Target, a DUF3006 domain-containing protein from Bacteria: MKKLPRIEVGYHAFARGAEEEFGAVRDVRPADKEIIVDVEDFGDVPVPLDAVEAVVEQKVIIDVSQLDEDVRQAIANAHRDEDYP
Starting binder, an antibody Fv with heavy chain H: and light chain L:, each numbered straight along the chain: VH: EVQLLESGGGVVQPGGSLRLSCAASGFIDINLASNWVRQAPGRGLEWVSAIKGPRGKTYYADSVKGRFTISRDNSKNTLYLQMNSLRAEDTAVYYCAKNNEQRMTGFIVQLMGYWGQGTLVTVSS VL: DIVMTQSPLSLPVTPGEPASISCRSSQSLVKINGSSYLDWYLQKPGQSPQLLIYLASNRASGVPDRFSGSGSGTDFTLKISRVEAEDVGVYYCMQSLQKVYTFGQGTRLEIK

Nobody has measured binding here: the structures, and the effects of every change described below, are the output of a structure prediction model.

Step 1: H:R103H

H:Arg103 sits in CDR-H3, the third binding loop of the heavy chain. The template is always the best design so far, which for now is the starting binder. If H:R103H were the only difference from the template, would binding remain the same?

Prediction: No, it would decrease, and by a large margin. In the template, H:Arg103 forms a salt bridge with the target's Glu34 and packs against the target's Pro46, although it also lies near the like-charged Arg29 of the target. With His103 the model finds no placement it trusts, so no new contacts can be read. A likely reason is that His, mostly uncharged at neutral pH, is a weaker partner for the acidic Glu34. The template is unchanged.

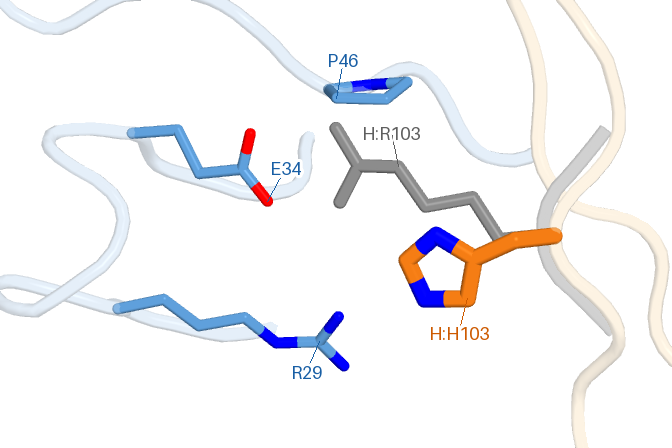
Close-up of H:R103H laid onto the earlier design's pose, with the old side chain in gray, the new one in orange and the target's Arg29, Glu34 and Pro46 in blue. Dashes in these pictures mark polar contacts in a single prediction; the discussion ignores those that don't recur across predictions.

Step 2: L:K99D

L:Lys99 is in CDR-L3, the light chain's third loop. Pick the right word for the L:K99D variant's binding: stronger or weaker?

Prediction: Neither; about equal. L:Lys99 forms a salt bridge with the target's Asp41, and L:Asp99 has no steady contact with the target. Elsewhere, the side chain of L:Asn33 gains a hydrogen bond to the backbone of the target's Phe42, while H:Pro54 loses its packing on the target's Arg26 and H:Gln110 its hydrogen bond to the target's Asp44. The level result suggests that the lost salt bridge was adding little. The mutation is not carried forward.

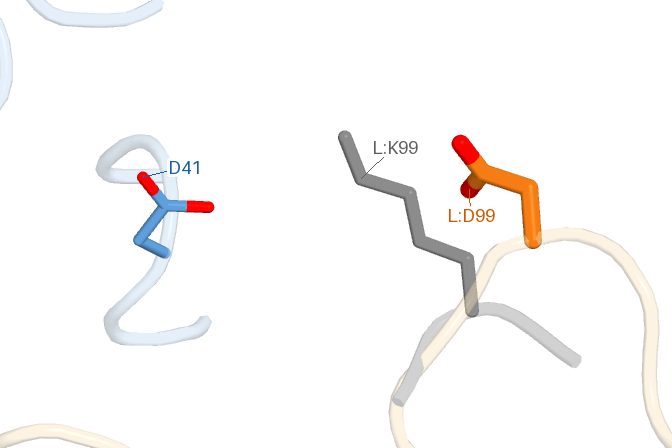
Close-up of L:K99D, with the target's Asp41 drawn.

Step 3: L:I32L

This mutation, in CDR-L1, exchanges two greasy side chains of equal size but different branching. My supervisor asked me to check this, so I would be grateful for your help: is the L:I32L version a better binder than the template?

Prediction: Yes, it's the better binder. L:Ile32 packs on the target's Phe42, Asp70 and Ala74. L:Leu32 keeps Phe42 and Ala74, exchanges Asp70 for Asp41, and adds a hydrogen bond between its own backbone and that of Asp41. The whole pose shifts: L:Asn33 gains a side-chain hydrogen bond to the backbone of Phe42, while H:Pro54 loses Arg26, and H:Ile108 and H:Gln110 lose their contacts with Asp44. Leu's different branching may simply suit this greasy patch better. The template now carries L:I32L.

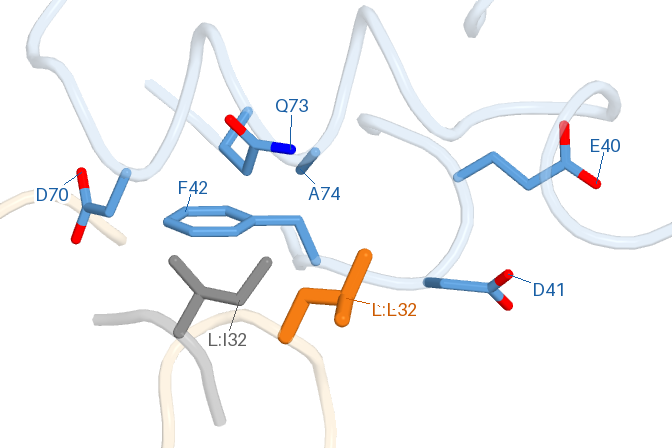
Close-up of L:I32L, with the target's Glu40, Asp41, Phe42, Asp70, Gln73 and Ala74 drawn.

Step 4: H:K52R

H:Lys52 lies in CDR-H2, and the mutation keeps its positive charge. What happens to binding if we go with H:K52R?

Prediction: Binding gets weaker. Neither H:Lys52 nor H:Arg52 holds a steady contact with the target, so the contacts don't explain the drop. It is a reminder that a change that looks conservative, at a position away from the target, can still carry a predicted cost. The template stays as it was.

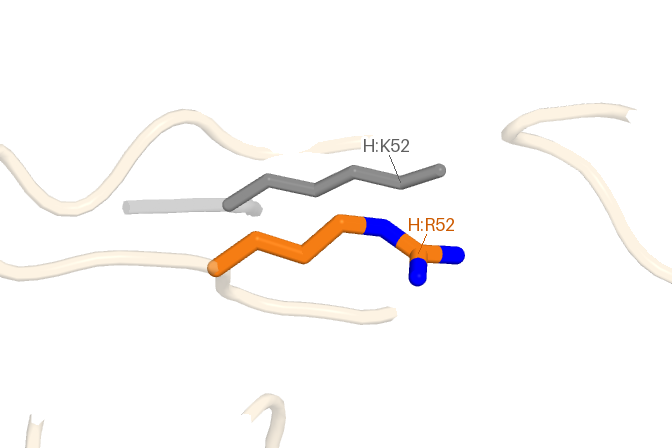
Close-up of H:K52R, with no target residue close enough to be drawn.

Step 5: H:F107P

H:Phe107 is in CDR-H3. Can I order H:F107P without worrying about losing binding?

Prediction: No, binding likely drops, and steeply. In the template H:Phe107 makes only light contact with the target's Phe42, Asp44 and Pro46. With Pro107 the model gives no placement reliable enough to read contacts from. One plausible reason is the loss of a large aromatic side chain from a loop that sits against the target. The template keeps H:Phe107.

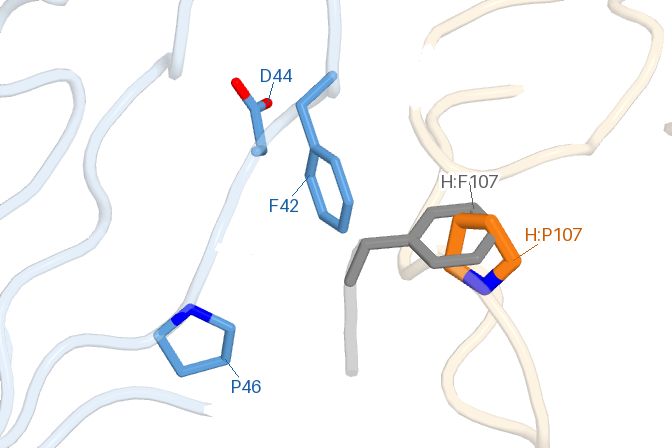
Close-up of H:F107P laid onto the earlier design's pose, with the target's Phe42, Asp44 and Pro46 drawn.

Step 6: L:L32V

This returns to the CDR-L1 position changed in step 3, now trying a shorter greasy side chain. If L:L32V were the only difference from the template, would binding remain the same?

Prediction: No, it would decrease. L:Leu32 packs on the target's Asp41, Phe42 and Ala74 and shares a backbone hydrogen bond with Asp41. L:Val32 loses all of these and packs only on Asp70. The pose shifts again, and the heavy chain picks up contacts: H:Asp29 forms a salt bridge with the target's Arg26, H:Pro54 packs on Arg26, and H:Ile108 packs on Asp44. Those gains evidently don't make up the difference. Val is probably too small to cover the patch that Leu fills. L:Leu32 stays in the template.

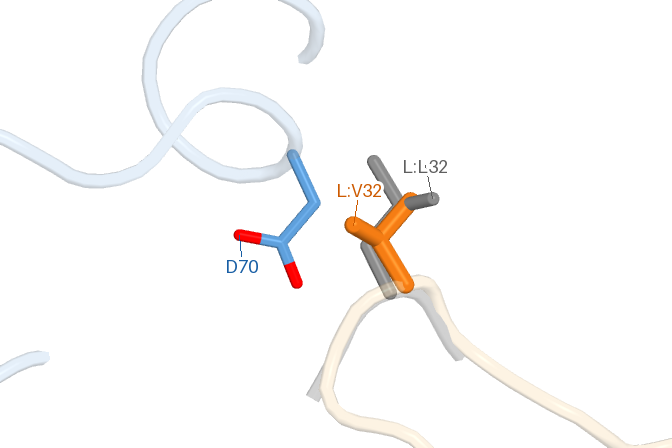
Close-up of L:L32V, with the old binder laid onto the new pose and the target's Asp70 drawn.

Step 7: L:N33Q

Next door in CDR-L1, this mutation keeps the same amide group but puts it on a longer side chain. Pick the right word for the L:N33Q variant's binding: stronger or weaker?

Prediction: Weaker. The side chain of L:Asn33 makes a hydrogen bond to the backbone of the target's Phe42 and also packs on that residue. L:Gln33 still packs on Phe42 but no longer makes the hydrogen bond. The extra length probably carries the amide out of place. The template keeps L:Asn33.

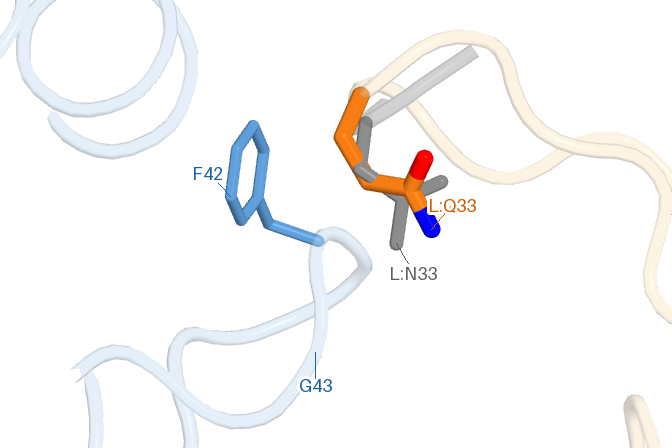
Close-up of L:N33Q, with the target's Phe42 and Gly43 drawn.

Step 8: H:R103V

Here the CDR-H3 arginine of step 1 is replaced by a small greasy residue. My supervisor asked me to check this one too: is the H:R103V version a better binder than the template?

Prediction: No, it's a much poorer binder. H:Arg103 still has its salt bridge with the target's Glu34 and its packing on Pro46, with Arg29 close by. For Val103 the model again offers no dependable pose. Val has no charge to offer Glu34, which fits the result for His at the same position. The template is unchanged.

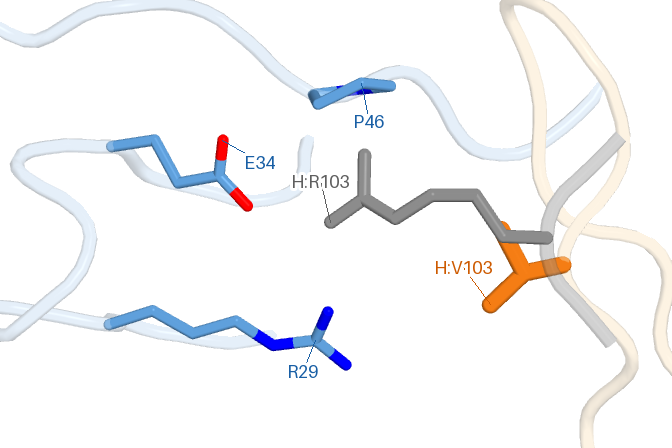
Close-up of H:R103V, with the target's Arg29, Glu34 and Pro46 drawn.

Step 9: H:R55G

H:Arg55, in CDR-H2, loses its entire side chain in this mutation. What happens to binding if we go with H:R55G?

Prediction: It improves. H:Arg55 only grazes the target's Gly10, and H:Gly55 has no steady contact at all. That makes it unsurprising that the arginine can be spared, but the contacts don't show why removing it should help. The template now carries L:I32L/H:R55G.

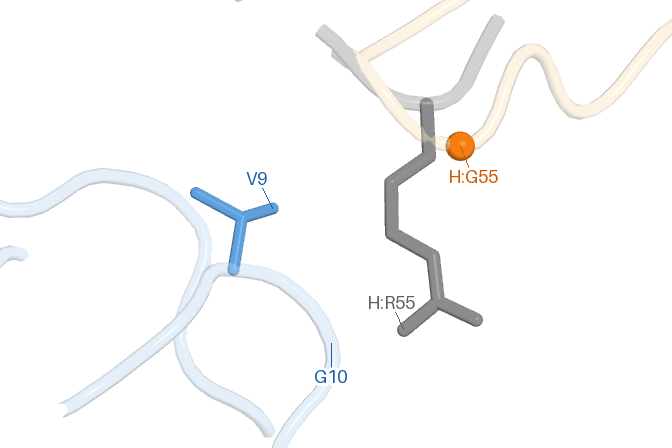
Close-up of H:R55G, with the target's Val9 and Gly10 drawn.

Step 10: H:F107V

This is a second replacement for the CDR-H3 phenylalanine, this time with a smaller greasy residue. Can I order H:F107V without worrying about losing binding?

Prediction: No, binding likely drops. H:Phe107 lightly touches the target's Phe42, Asp44 and Pro46, whereas H:Val107 packs on Gly43. The new contact does not rescue the design. As with Pro, the loss of the large aromatic ring is a reasonable suspect, though this drop is smaller than the one for Pro. H:Phe107 stays.

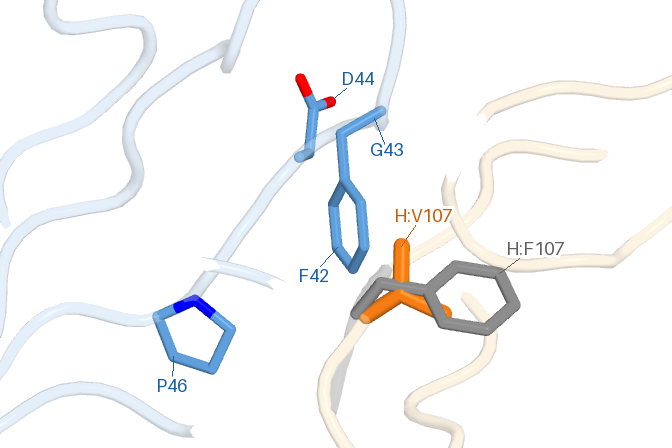
Close-up of H:F107V, with the target's Phe42, Gly43, Asp44 and Pro46 drawn.

Step 11: L:L32S

Position 32 of CDR-L1 now receives a small polar residue. If L:L32S were the only difference from the template, would binding remain the same?

Prediction: No, it would decrease. L:Ser32 keeps the backbone hydrogen bond with the target's Asp41 and adds one from its side chain to the backbone of the same residue. It still packs on Phe42 but loses the packing that L:Leu32 had on Asp41 and Ala74. The extra hydrogen bond seems not to repay the lost greasy surface. The template keeps L:Leu32.

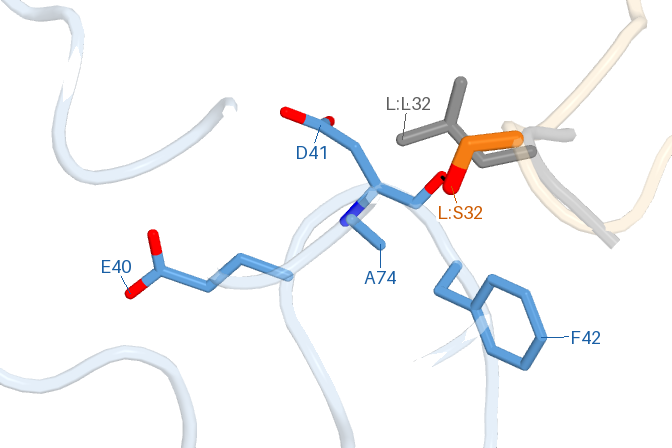
Close-up of L:L32S, with the target's Glu40, Asp41, Phe42 and Ala74 drawn.

Step 12: L:L97F

L:Leu97 is in CDR-L3, and the mutation gives it a bulkier, aromatic side chain. Pick the right word for the L:L97F variant's binding: stronger or weaker?

Prediction: Neither; about equal. Neither L:Leu97 nor L:Phe97 has a steady contact with the target, so a level result is what the contacts would suggest. The template stays as it was.

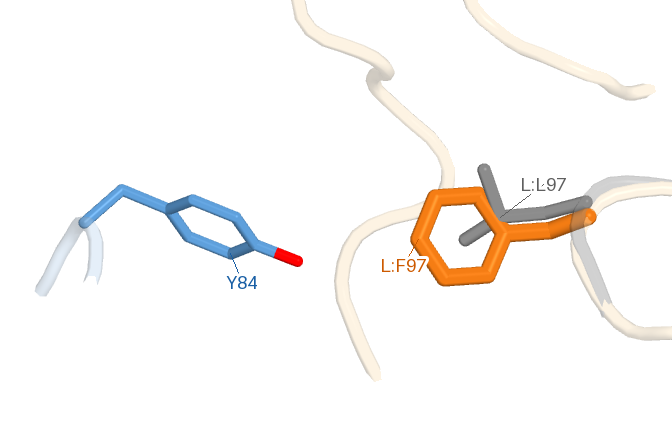
Close-up of L:L97F, with the target's Tyr84 drawn.

Step 13: H:E101Q

H:Glu101 is in CDR-H3, and this mutation removes its negative charge while barely changing its size. One more check for my supervisor: is the H:E101Q version a better binder than the template?

Prediction: No, it's a far poorer binder. H:Glu101 forms salt bridges with the target's Arg26 and Arg29. H:Gln101 manages only a hydrogen bond to Arg29, and L:Lys99 now lies near the like-charged Arg26. Since size hardly changes, the lost negative charge is the likely cause. The template keeps H:Glu101.

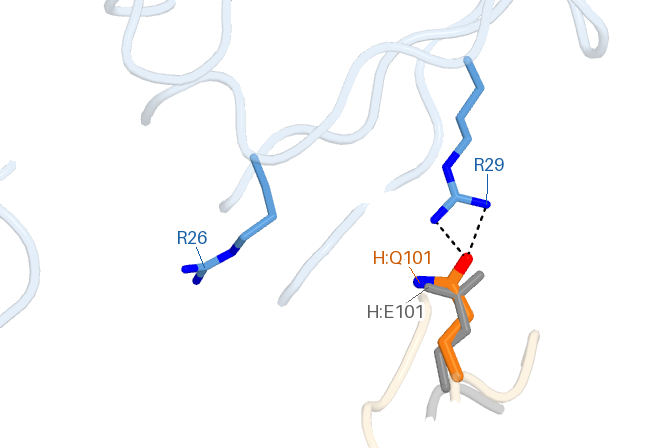
Close-up of H:E101Q, with the target's Arg26 and Arg29 drawn.

Step 14: H:R103Y

The CDR-H3 arginine is tested again, now against a large aromatic residue. What happens to binding if we go with H:R103Y?

Prediction: Binding gets weaker. H:Arg103 has its salt bridge with the target's Glu34. H:Tyr103 gives that up for a hydrogen bond to Arg29, and sheds the like-charge closeness to Arg29 as well. The trade still loses, which suggests that the positive charge facing Glu34 matters more. The template is unchanged.

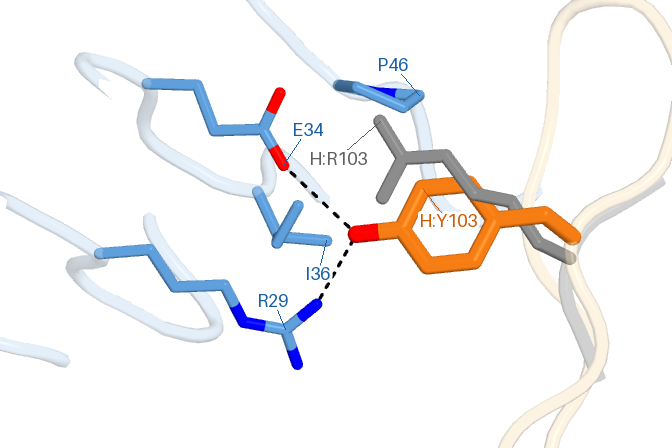
Close-up of H:R103Y, with the target's Arg29, Glu34, Ile36 and Pro46 drawn.

Step 15: H:G106T

H:Gly106, in CDR-H3, gains a side chain with a hydroxyl group. Can I order H:G106T without worrying about losing binding?

Prediction: Yes, binding should improve. H:Gly106 only brushes the target's Phe42, Val45 and Pro46. H:Thr106 packs on Asp68 and Asp70 and makes a hydrogen bond to Asp70, while H:Ile108 regains its packing on Asp44. A small polar side chain plausibly suits this acidic spot. The template now carries L:I32L/H:R55G/H:G106T.

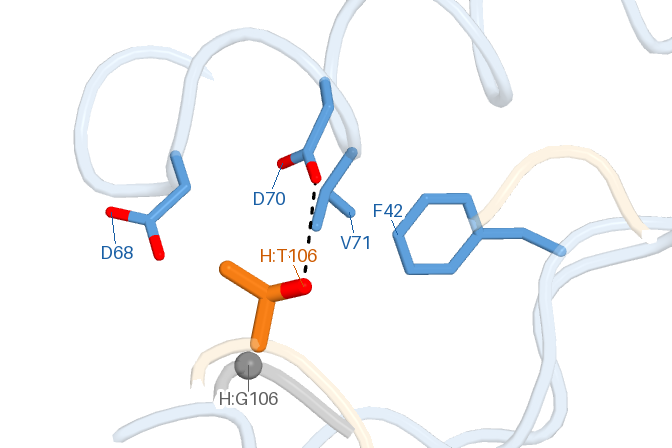
Close-up of H:G106T, with the target's Phe42, Asp68, Asp70 and Val71 drawn.

The best design

The last template is the overall best, and it is predicted to bind far better than the starting binder: VH: EVQLLESGGGVVQPGGSLRLSCAASGFIDINLASNWVRQAPGRGLEWVSAIKGPGGKTYYADSVKGRFTISRDNSKNTLYLQMNSLRAEDTAVYYCAKNNEQRMTTFIVQLMGYWGQGTLVTVSS VL: DIVMTQSPLSLPVTPGEPASISCRSSQSLVKLNGSSYLDWYLQKPGQSPQLLIYLASNRASGVPDRFSGSGSGTDFTLKISRVEAEDVGVYYCMQSLQKVYTFGQGTRLEIK

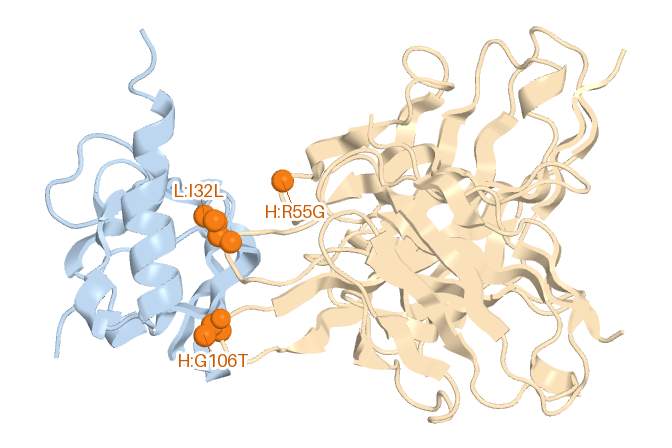
The whole final complex, with the target in pale blue, the binder in pale orange and the side chains that differ from the start as orange spheres.

What this target wants from a binder

The predictions favor a CDR-H3 that answers charge with charge. Position H:101 wants a negative side chain for the target's Arg26 and Arg29; the neutral Gln costs a great deal. Position H:103 wants Arg, facing Glu34: His, Val and Tyr all lose, Tyr less heavily. Position H:107 favors Phe over Pro or Val, even though its contacts are light. At H:106, Thr beats Gly beside Asp68 and Asp70. H:Ile108 packs on Ile36, Asp44 and Pro46 in the final model, but no replacement was tried, so its importance is untested.

On the light chain, L:32 wants Leu against Asp41, Phe42 and Ala74. Ile, Val and Ser all rank lower, so both greasiness and shape seem to count. L:33 wants Asn, short enough to keep its hydrogen bond to the backbone of Phe42.

Other positions are more forgiving or harder to read. L:Lys99 could become Asp at no predicted cost in the starting binder, and L:Leu97 could become Phe in a later template. H:55 does better as Gly than as Arg, and H:52 does better as Lys than as Arg, both for reasons the contacts don't reveal.

What to avoid, then, is neutralizing the charges at H:101 and H:103, shrinking H:107 or L:32, lengthening L:33, and assuming that a new hydrogen bond will pay for lost packing or a lost salt bridge.